The target was the SAV-6107-like HEPN domain-containing protein from Corynebacterium: MNAVVSATTGVQRVGRSGELLASAEALLREAALMLERKDSAVGLEYAYRAALRVAGAWVAQTPVARRVRKPRSMWEQLRLTGAAGVGWAEQFHEIAQLRSRVSMGLSVELKVEEVEELMAKVREFAVAVQYGESLAA

The starting design was a 70-residue minibinder: PESLRERARKILIKLLRKFDRFLRRLRSLEESGDDGDGEEEREALEVEFNRFRFAFRMFAETLESLLRRA

A model of the two together, with the target as the first chain:
């Protein structure tokens, strides 16, 4: 089966949502590299940016992406997509607050495990987007 | 709240169900022979395979994180 998918064929038909998921995957890879170097703050930043890309990918599959007027916050756009979007936005709420404090230099001890848990959550979200699950509220 | 391990198990079960459906569709395509409707189904299966590949890759990364924490 996989043998029928060539590299040339495999690069076609990537929509806007797929481009955002690919970007999120790259950002997650950068986060993992930062964690290997014990730079959890930069790792968190990469993981958070990946989460925003996945949220964008989710929104891109819905009418919310085509609205003339929509919130500037990606999390609020995500909430507008329905109950599943609200659930995902809620799961990232605490991390957004943590990221804000870390970025302002209000350092709390940021453990590698916390960033790894965020990254796993982002991966789960990316899979949900990939299958289009729960987009119909 | 649900632990990460418990959540990962649920994700894996969902992925396995999707893969099983894919395999059944592939078998049906192979058994139906070479008619024109088969080409559309083959193209759809290629798309679904690529989605599964991405999902499995994401899941594998999470498993590596969990193993490191153990």
């Amino acid at each position: 089966m996989n043998a029928v998918v060539s590299a040339t064929t495999g690069v076609q038909r990537v929509g806007r949502s797929g481009e955002l998921l690919a970007s999120a995957e790259a950002l997650l890879r950068e986060a993992a590299l930062m964690l290997e170097r014990k730079d959890s703050a930069v790792g968190l930043e990469y993981a958070y940016r990946a989460a925003l890309r996945v949220a964008g990918a989710w929104v891109a599959q819905t009418p919310v992406a085509r609205r003339v007027r929509k919130p500037r916050s990606m999390w609020e756009q995500l909430r507008l997509t329905g109950a599943a979007g609200v659930g995902w936005a809620e799961q990232f709420h605490e991390i957004a607050q943590l990221r804000s404090r870390v970025s302002m230099g209000l350092s709390v001890e940021l453990k590698v495990e916390e960033v790894e848990e965020l990254m796993a959550k982002v991966r789960e979200f990316a899979v949900a987007v990939q299958y289009g699950e729960s987009l119909a509220a | 709240p649900e632990s990460l391990r418990e959540r990962a198990r649920k994700i894996l079960i969902k992925l396995l169900r999707k893969f099983d459906r894919f395999l059944r569709r592939l078998r049906s395509l192979e058994e139906s022979g070479d008619d024109g409707d088969g080409e559309e189904e083959r193209e759809a299966l290629e798309v679904e395979f690529n989605r599964f590949r991405f999902a499995f890759r994401m899941f594998a990364e999470t498993l590596e994180s969990l193993l490191r924490r153990a």

The site was a largely helical surface where target Leu21, Ala120, Ala126, Val127 and Tyr131 lay among polar side chains, including target Glu25, Glu117, Arg123, Glu124, Gln130 and Glu133. The binder met it with two helices. All structures here were modeled, so each effect on binding is a prediction, not a measurement.

Each trial made one substitution in the parent sequence, meaning the best binder up to that point. Target residues are marked as such, and all others belong to the binder.

## Trial 1: Phe22

Alanine went in place of Phe22, a first-helix residue with no consistent target contact. The predicted takeaway: binding deteriorated sharply. The variant had no reliable placement on the target and was dropped. The ring may have supported the binder's own fold.

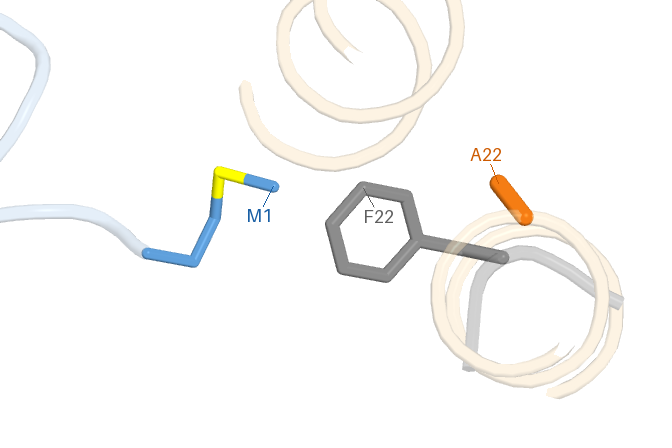
Alanine (orange) in place of Phe22 (gray), overlaid on the parent pose near target Met1 (blue). Each close-up shows one of several predicted models, with close polar atoms joined by dashes; a bond that most other predictions lack is treated as absent in the text.

## Trial 2: Arg51

Glycine went in place of Arg51, which rested against target Gln130 from the second helix. Against the target, the modeled variant performed worse than the parent sequence and was set aside. Gly51 only grazed target Gln130 and Tyr131. Leu15 and Phe52 gained contact with target Tyr131, and Phe54 with target Glu25, while Arg69 left target Glu113. Those gains apparently did not offset the lost packing or glycine's tendency to loosen helices.

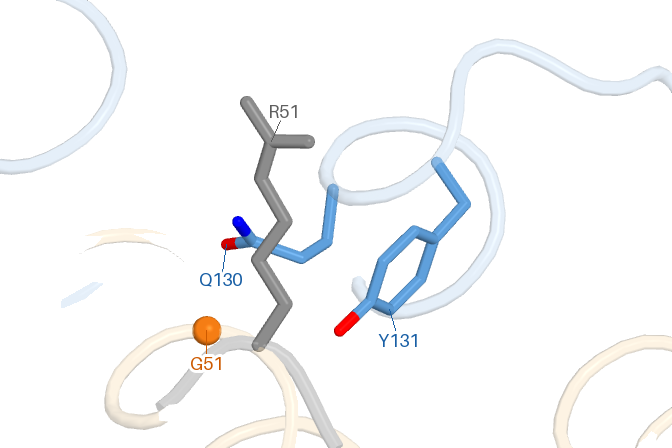
Glycine in place of Arg51, with target Gln130 and Tyr131.

## Trial 3: Glu48

Isoleucine was tried in place of Glu48, a second-helix residue that just brushed target Tyr131. The variant was predicted to bind the target far worse and was not kept. No dependable pose emerged, a loss that so faint a contact did not explain.

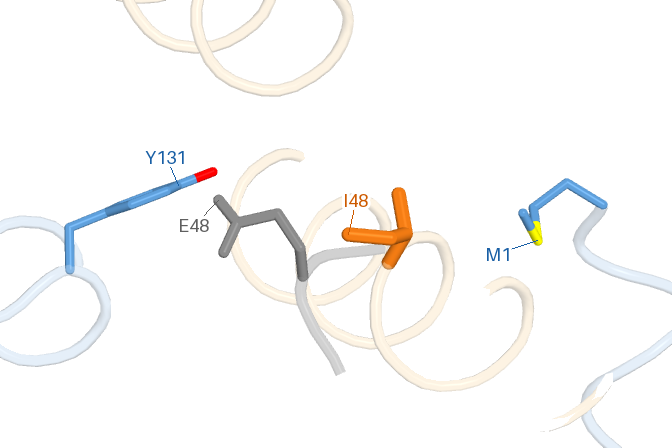
Isoleucine in place of Glu48, overlaid on the parent pose with target Met1 and Tyr131.

## Trial 4: Arg68

Tyrosine went in place of Arg68, which lay near the end of the second helix without lasting target contact. The variant was predicted to bind about as well, and the parent sequence stayed. Tyr68 did not engage the target either, which probably explained the tolerance.

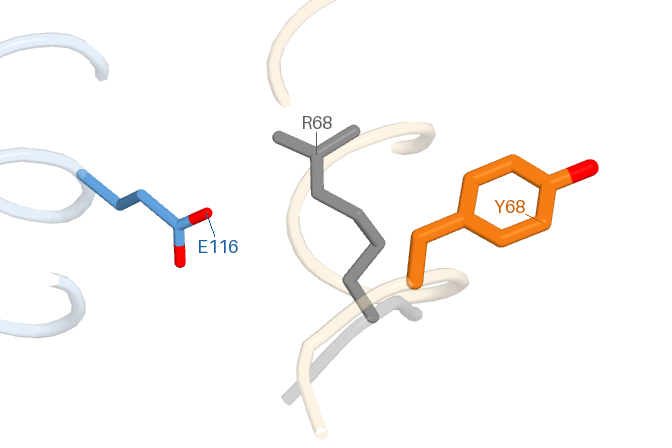
Tyrosine in place of Arg68, with target Glu116.

## Trial 5: Met58

Tyrosine went in place of Met58, which reached from the second helix to target Glu25, Arg123 and Val127. The modeled variant looked like a far worse binder than the parent sequence and was discarded. Its placement was uncertain. A rigid, bulky ring probably could not fit where flexible methionine had.

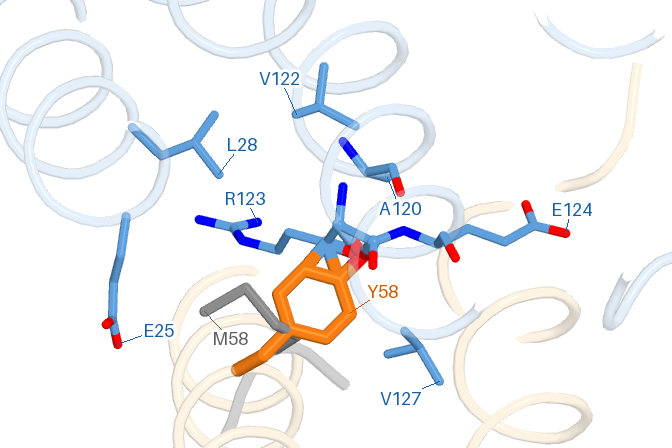
Tyrosine in place of Met58, among target residues including Glu25, Arg123 and Val127.

## Trial 6: Leu4

Tryptophan was tried in place of Leu4, which touched target Ala120 from the start of the first helix. In a word, the prediction was worse, and by a wide margin. No credible complex formed, perhaps because the large indole crowded the target helix. Leucine stayed.

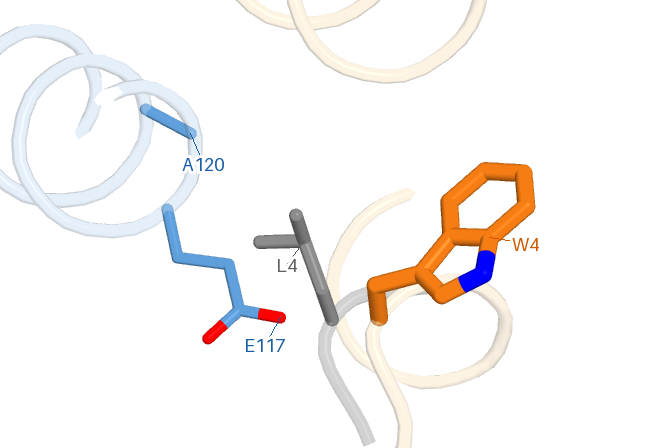
Tryptophan in place of Leu4, overlaid on the parent pose with target Glu117 and Ala120.

## Trial 7: Lys18

Histidine went in place of Lys18, a first-helix residue that lay against target Tyr131 and formed a salt bridge with target Glu133. The computed takeaway: binding deteriorated greatly. The variant lacked a reliable pose and was dropped. Being shorter and mostly uncharged, histidine probably could not maintain the bridge.

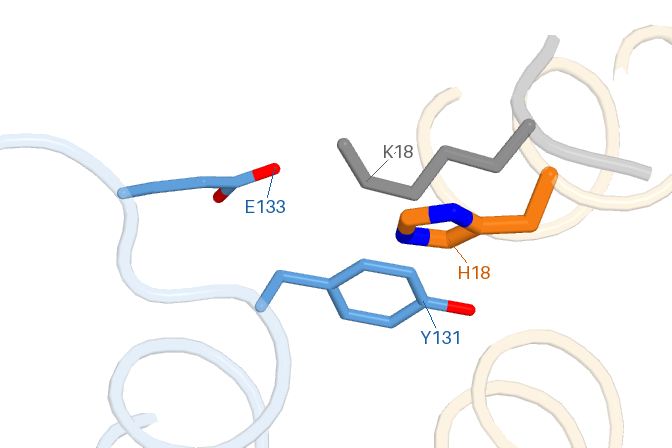
Histidine in place of Lys18, overlaid on the parent pose with target Tyr131 and Glu133.

## Trial 8: Ala55

Methionine went in place of Ala55, whose methyl group met target Val127 from the second helix. Against the target, the modeled variant performed far worse than the parent sequence, so alanine stayed. No bound arrangement was convincing. The longer side chain may have held the helices apart.

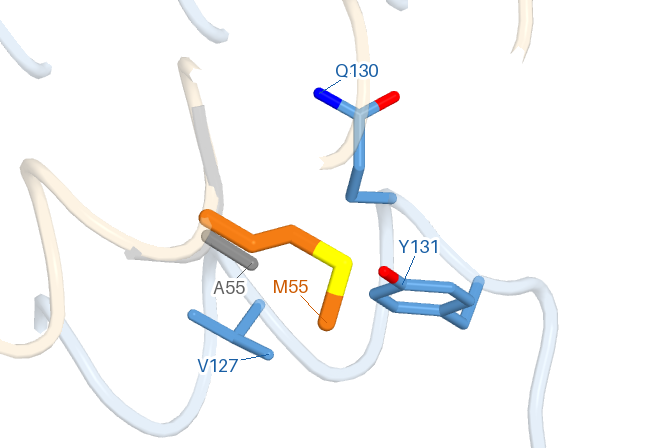
Methionine in place of Ala55, overlaid on the parent pose with target Val127, Gln130 and Tyr131.

## Trial 9: Ala55

Isoleucine was next tried in place of Ala55, at the same contact with target Val127. Predicted binding trailed far behind that of the parent sequence, and the variant was dropped without a settled pose. Neither a flexible nor a branched hydrophobic residue was tolerated, suggesting that space was the constraint.

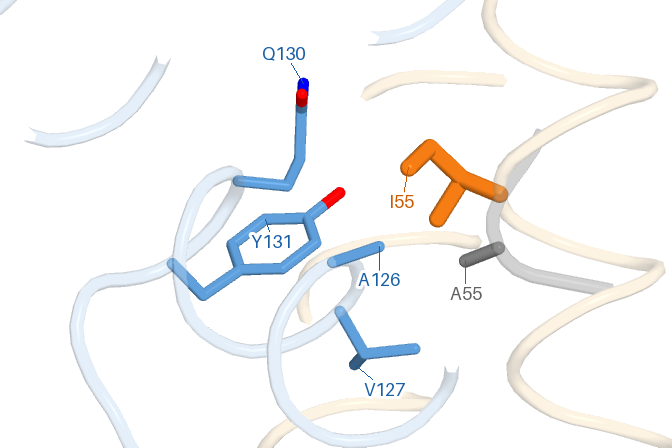
Isoleucine in place of Ala55, with target Ala126, Val127, Gln130 and Tyr131.

## Trial 10: Arg7

Lysine went in place of Arg7, a first-helix residue that both leaned on target Glu124 and formed a salt bridge with it. The variant was predicted to bind the target far worse and was not kept. It could not be placed with confidence. Since the charge was preserved, arginine's reach or its broad hydrogen-bonding group probably mattered.

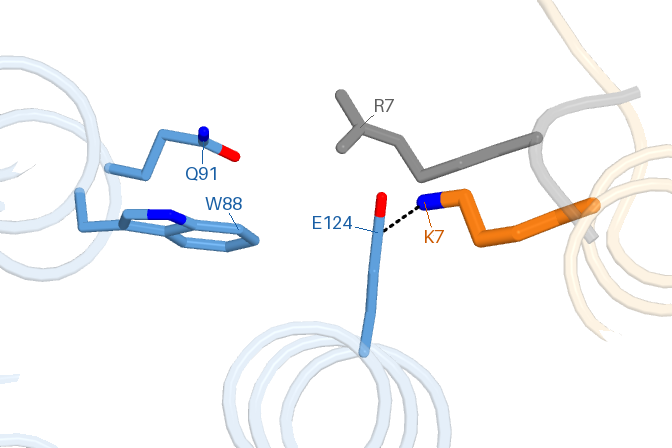
Lysine in place of Arg7, with target Trp88, Gln91 and Glu124.

## Trial 11: Lys18

Arginine went in place of Lys18, the partner of target Tyr131 and Glu133. The modeled variant looked like a much worse binder than the parent sequence and had no dependable pose, so lysine stayed. Together with the histidine result, this suggested that positive charge was insufficient without lysine's slender shape.

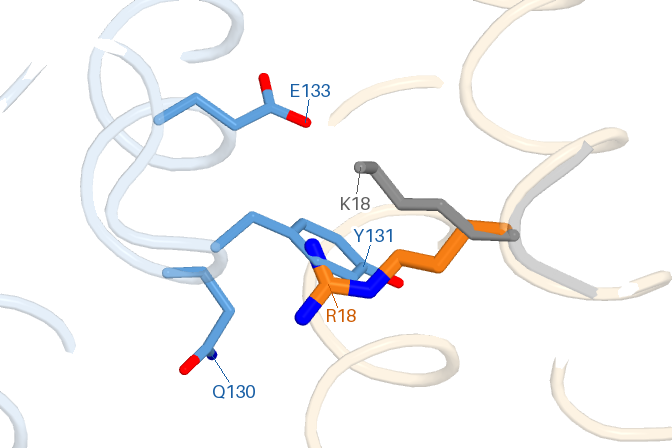
Arginine in place of Lys18, overlaid on the parent pose with target Gln130, Tyr131 and Glu133.

## Trial 12: Leu15

Glutamine was tried in place of Leu15, which lightly touched target Tyr131 from the first helix. Summed up briefly, the prediction was far worse. The variant found no trustworthy placement and was discarded. A polar amide may have disrupted hydrophobic packing within the binder or beside the target's ring.

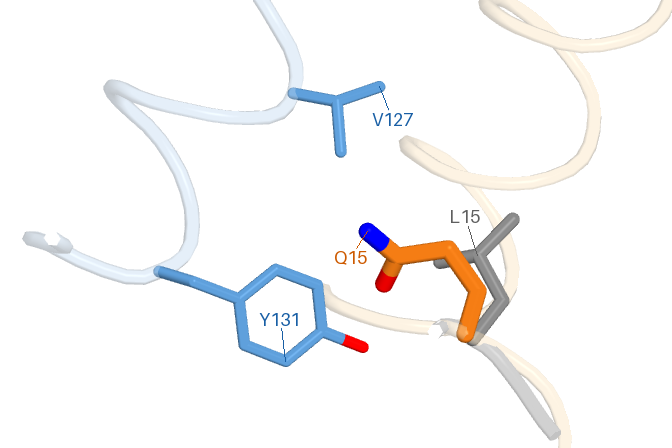
Glutamine in place of Leu15, overlaid on the parent pose with target Val127 and Tyr131.

## Trial 13: Arg51

Serine went in place of Arg51, which lay along target Gln130. The predicted takeaway: binding deteriorated severely, and arginine stayed. No reliable pose remained. Both serine and glycine probably lacked the length to cover this patch, although the contacts did not explain why serine fared worse.

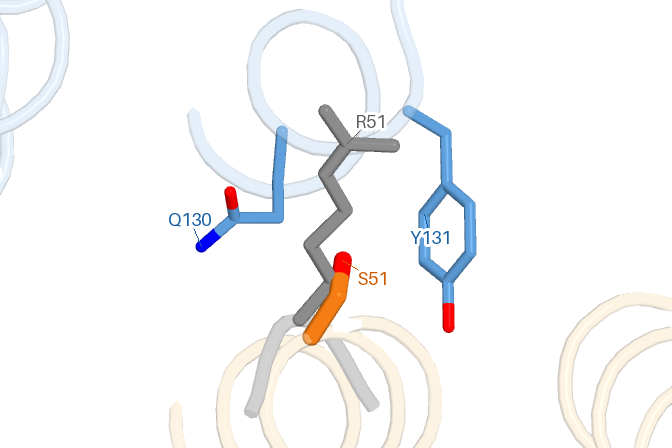
Serine in place of Arg51, overlaid on the parent pose with target Gln130 and Tyr131.

## Trial 14: Lys14

Glutamine went in place of Lys14, a first-helix residue with no regular target contact. Against the target, the modeled variant performed better than the parent sequence and replaced it. Gln14 settled against target Tyr131 and Glu133, and the binder shifted. Arg7 traded packing against target Glu124 for target Ala120 and Lys121, despite the latter's like charge, while Leu4 lost target Ala120. The neutral amide may have fitted beside the tyrosine more readily than lysine, though the wider rearrangement could also have contributed.

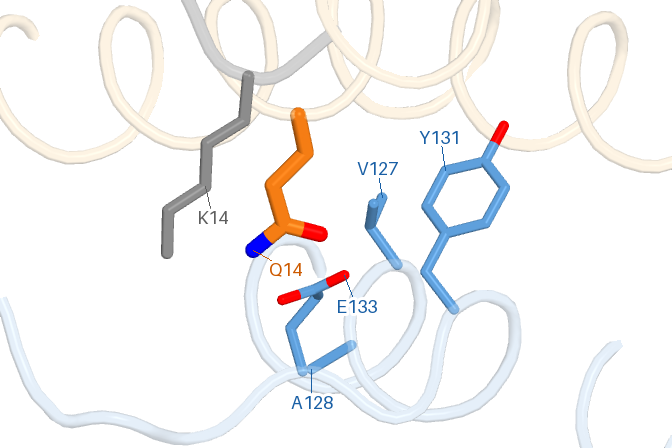
Glutamine in place of Lys14, with target Val127, Ala128, Tyr131 and Glu133.

## Trial 15: Phe59

Valine went in place of Phe59, a second-helix residue with no sustained target contact. Predicted binding surpassed that of the parent sequence, and Val59 was carried forward with Gln14. Valine also stayed clear of the target, but the pose moved. Leu4 regained target Ala120, and Gln14 reached target Leu135. Arg7 returned from target Ala120 and Lys121 to target Glu124, which Lys10 stopped touching. The benefit was presumably indirect, perhaps through a change in how the binder's helices fitted together.

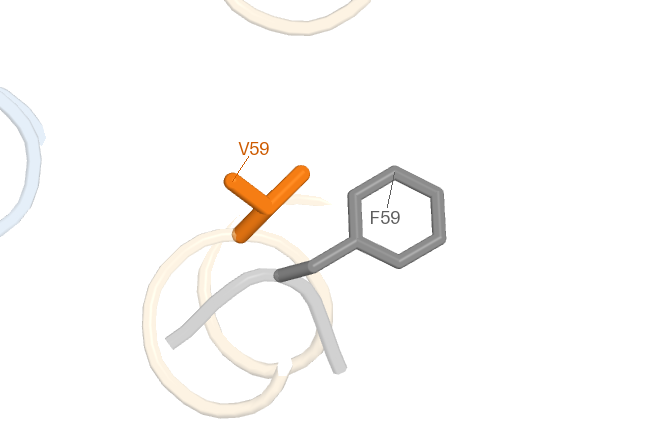
Valine in place of Phe59, with no target residue near enough to show.

## Trial 16: Arg9

Leucine was tried in place of Arg9, which sat on the first helix without a stable target contact. The variant was predicted to bind the target better and became the parent sequence. Leu9 made no steady contact either, but another shift brought Arg7, Lys10 and Ile11 against target Ala136. Packing was lost between Arg7 and target Glu124, and between Ala55 and target Tyr131. Removing one charge from a strongly basic stretch may have steadied or repositioned the helix.

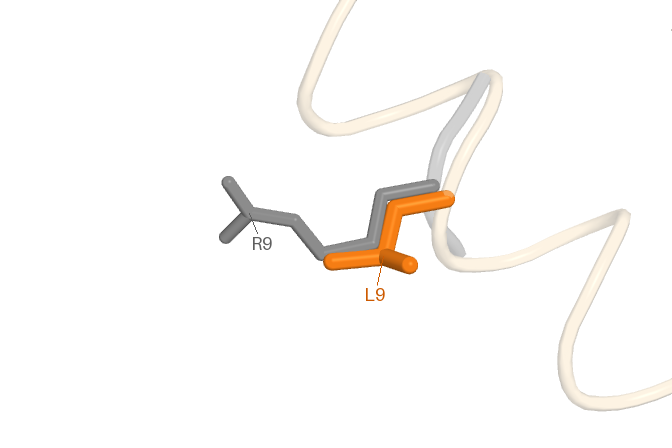
Leucine in place of Arg9, with no target residue near enough to show.

## Trial 17: Glu61

Methionine went in place of Glu61, which rested on target Arg123 from the second helix. The modeled variant looked like a far worse binder than the parent sequence and was dropped. Met61 kept that contact and added target Leu28, but the binder moved, and Arg7, Lys10 and Ile11 all lost target Ala136. The local hydrophobic gain apparently cost more elsewhere. Losing a negative charge beside the target's arginine may also have hurt.

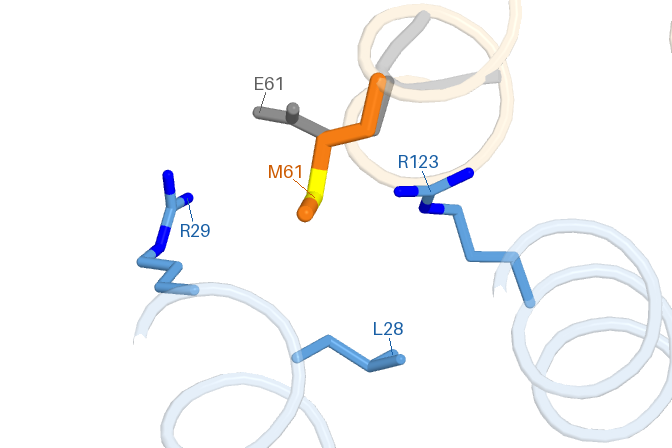
Methionine in place of Glu61, with target Leu28, Arg29 and Arg123.

## Final design

The best design carried glutamine in place of Lys14, valine in place of Phe59 and leucine in place of Arg9. It was predicted to bind far better than the starting design, with a confidently modeled interface.

Its sequence was: PESLRERALKILIQLLRKFDRFLRRLRSLEESGDDGDGEEEREALEVEFNRFRFAFRMVAETLESLLRRA

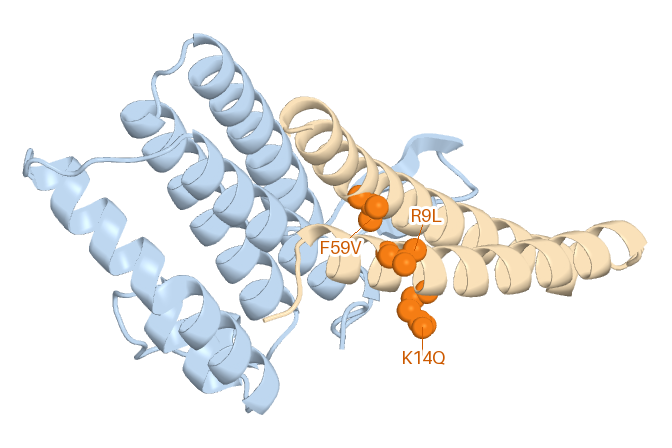
The final complex, with the target pale blue, the binder pale orange and the substituted side chains as orange spheres.

## What the predictions favored

On the second helix, the predictions favored a closely fitted hydrophobic center: small Ala55 against target Val127, and flexible Met58 among target Glu25, Arg123, Ala126 and Val127. Phe54, never varied, covered target Leu21, Glu25, Ala126 and Gln130. Flanking these, long Arg51 suited target Gln130 and Tyr131, and acidic Glu61 suited target Arg123. Also untested were the salt bridges from Arg57 to target Glu25 and from Arg69 to target Glu116 and Glu117, along with Thr62's hydrogen bond to target Arg123 and a backbone hydrogen bond between Phe52 and target Tyr131.

On the first helix, the predictions favored medium-sized, aliphatic Leu4 by target Ala120, and arginine at position 7 for the salt bridge to target Glu124. Neutral Gln14 met target Leu135, while hydrophobic Leu15 and slender Lys18 each met target Tyr131 and Leu135. Lys18 no longer bridged to target Glu133 in the final model. Away from the interface, Leu9 and Val59 appeared to help by bringing this helix against the target's terminal loop at Leu135 and Ala136.

The predictions disfavored added bulk at positions 4, 55 and 58, tiny side chains at 22 and 51, a polar amide at 15, and hydrophobic replacements for the glutamates at 48 and 61. Histidine was disfavored at 18, as were even the charge-preserving exchanges of lysine and arginine at 7 and 18.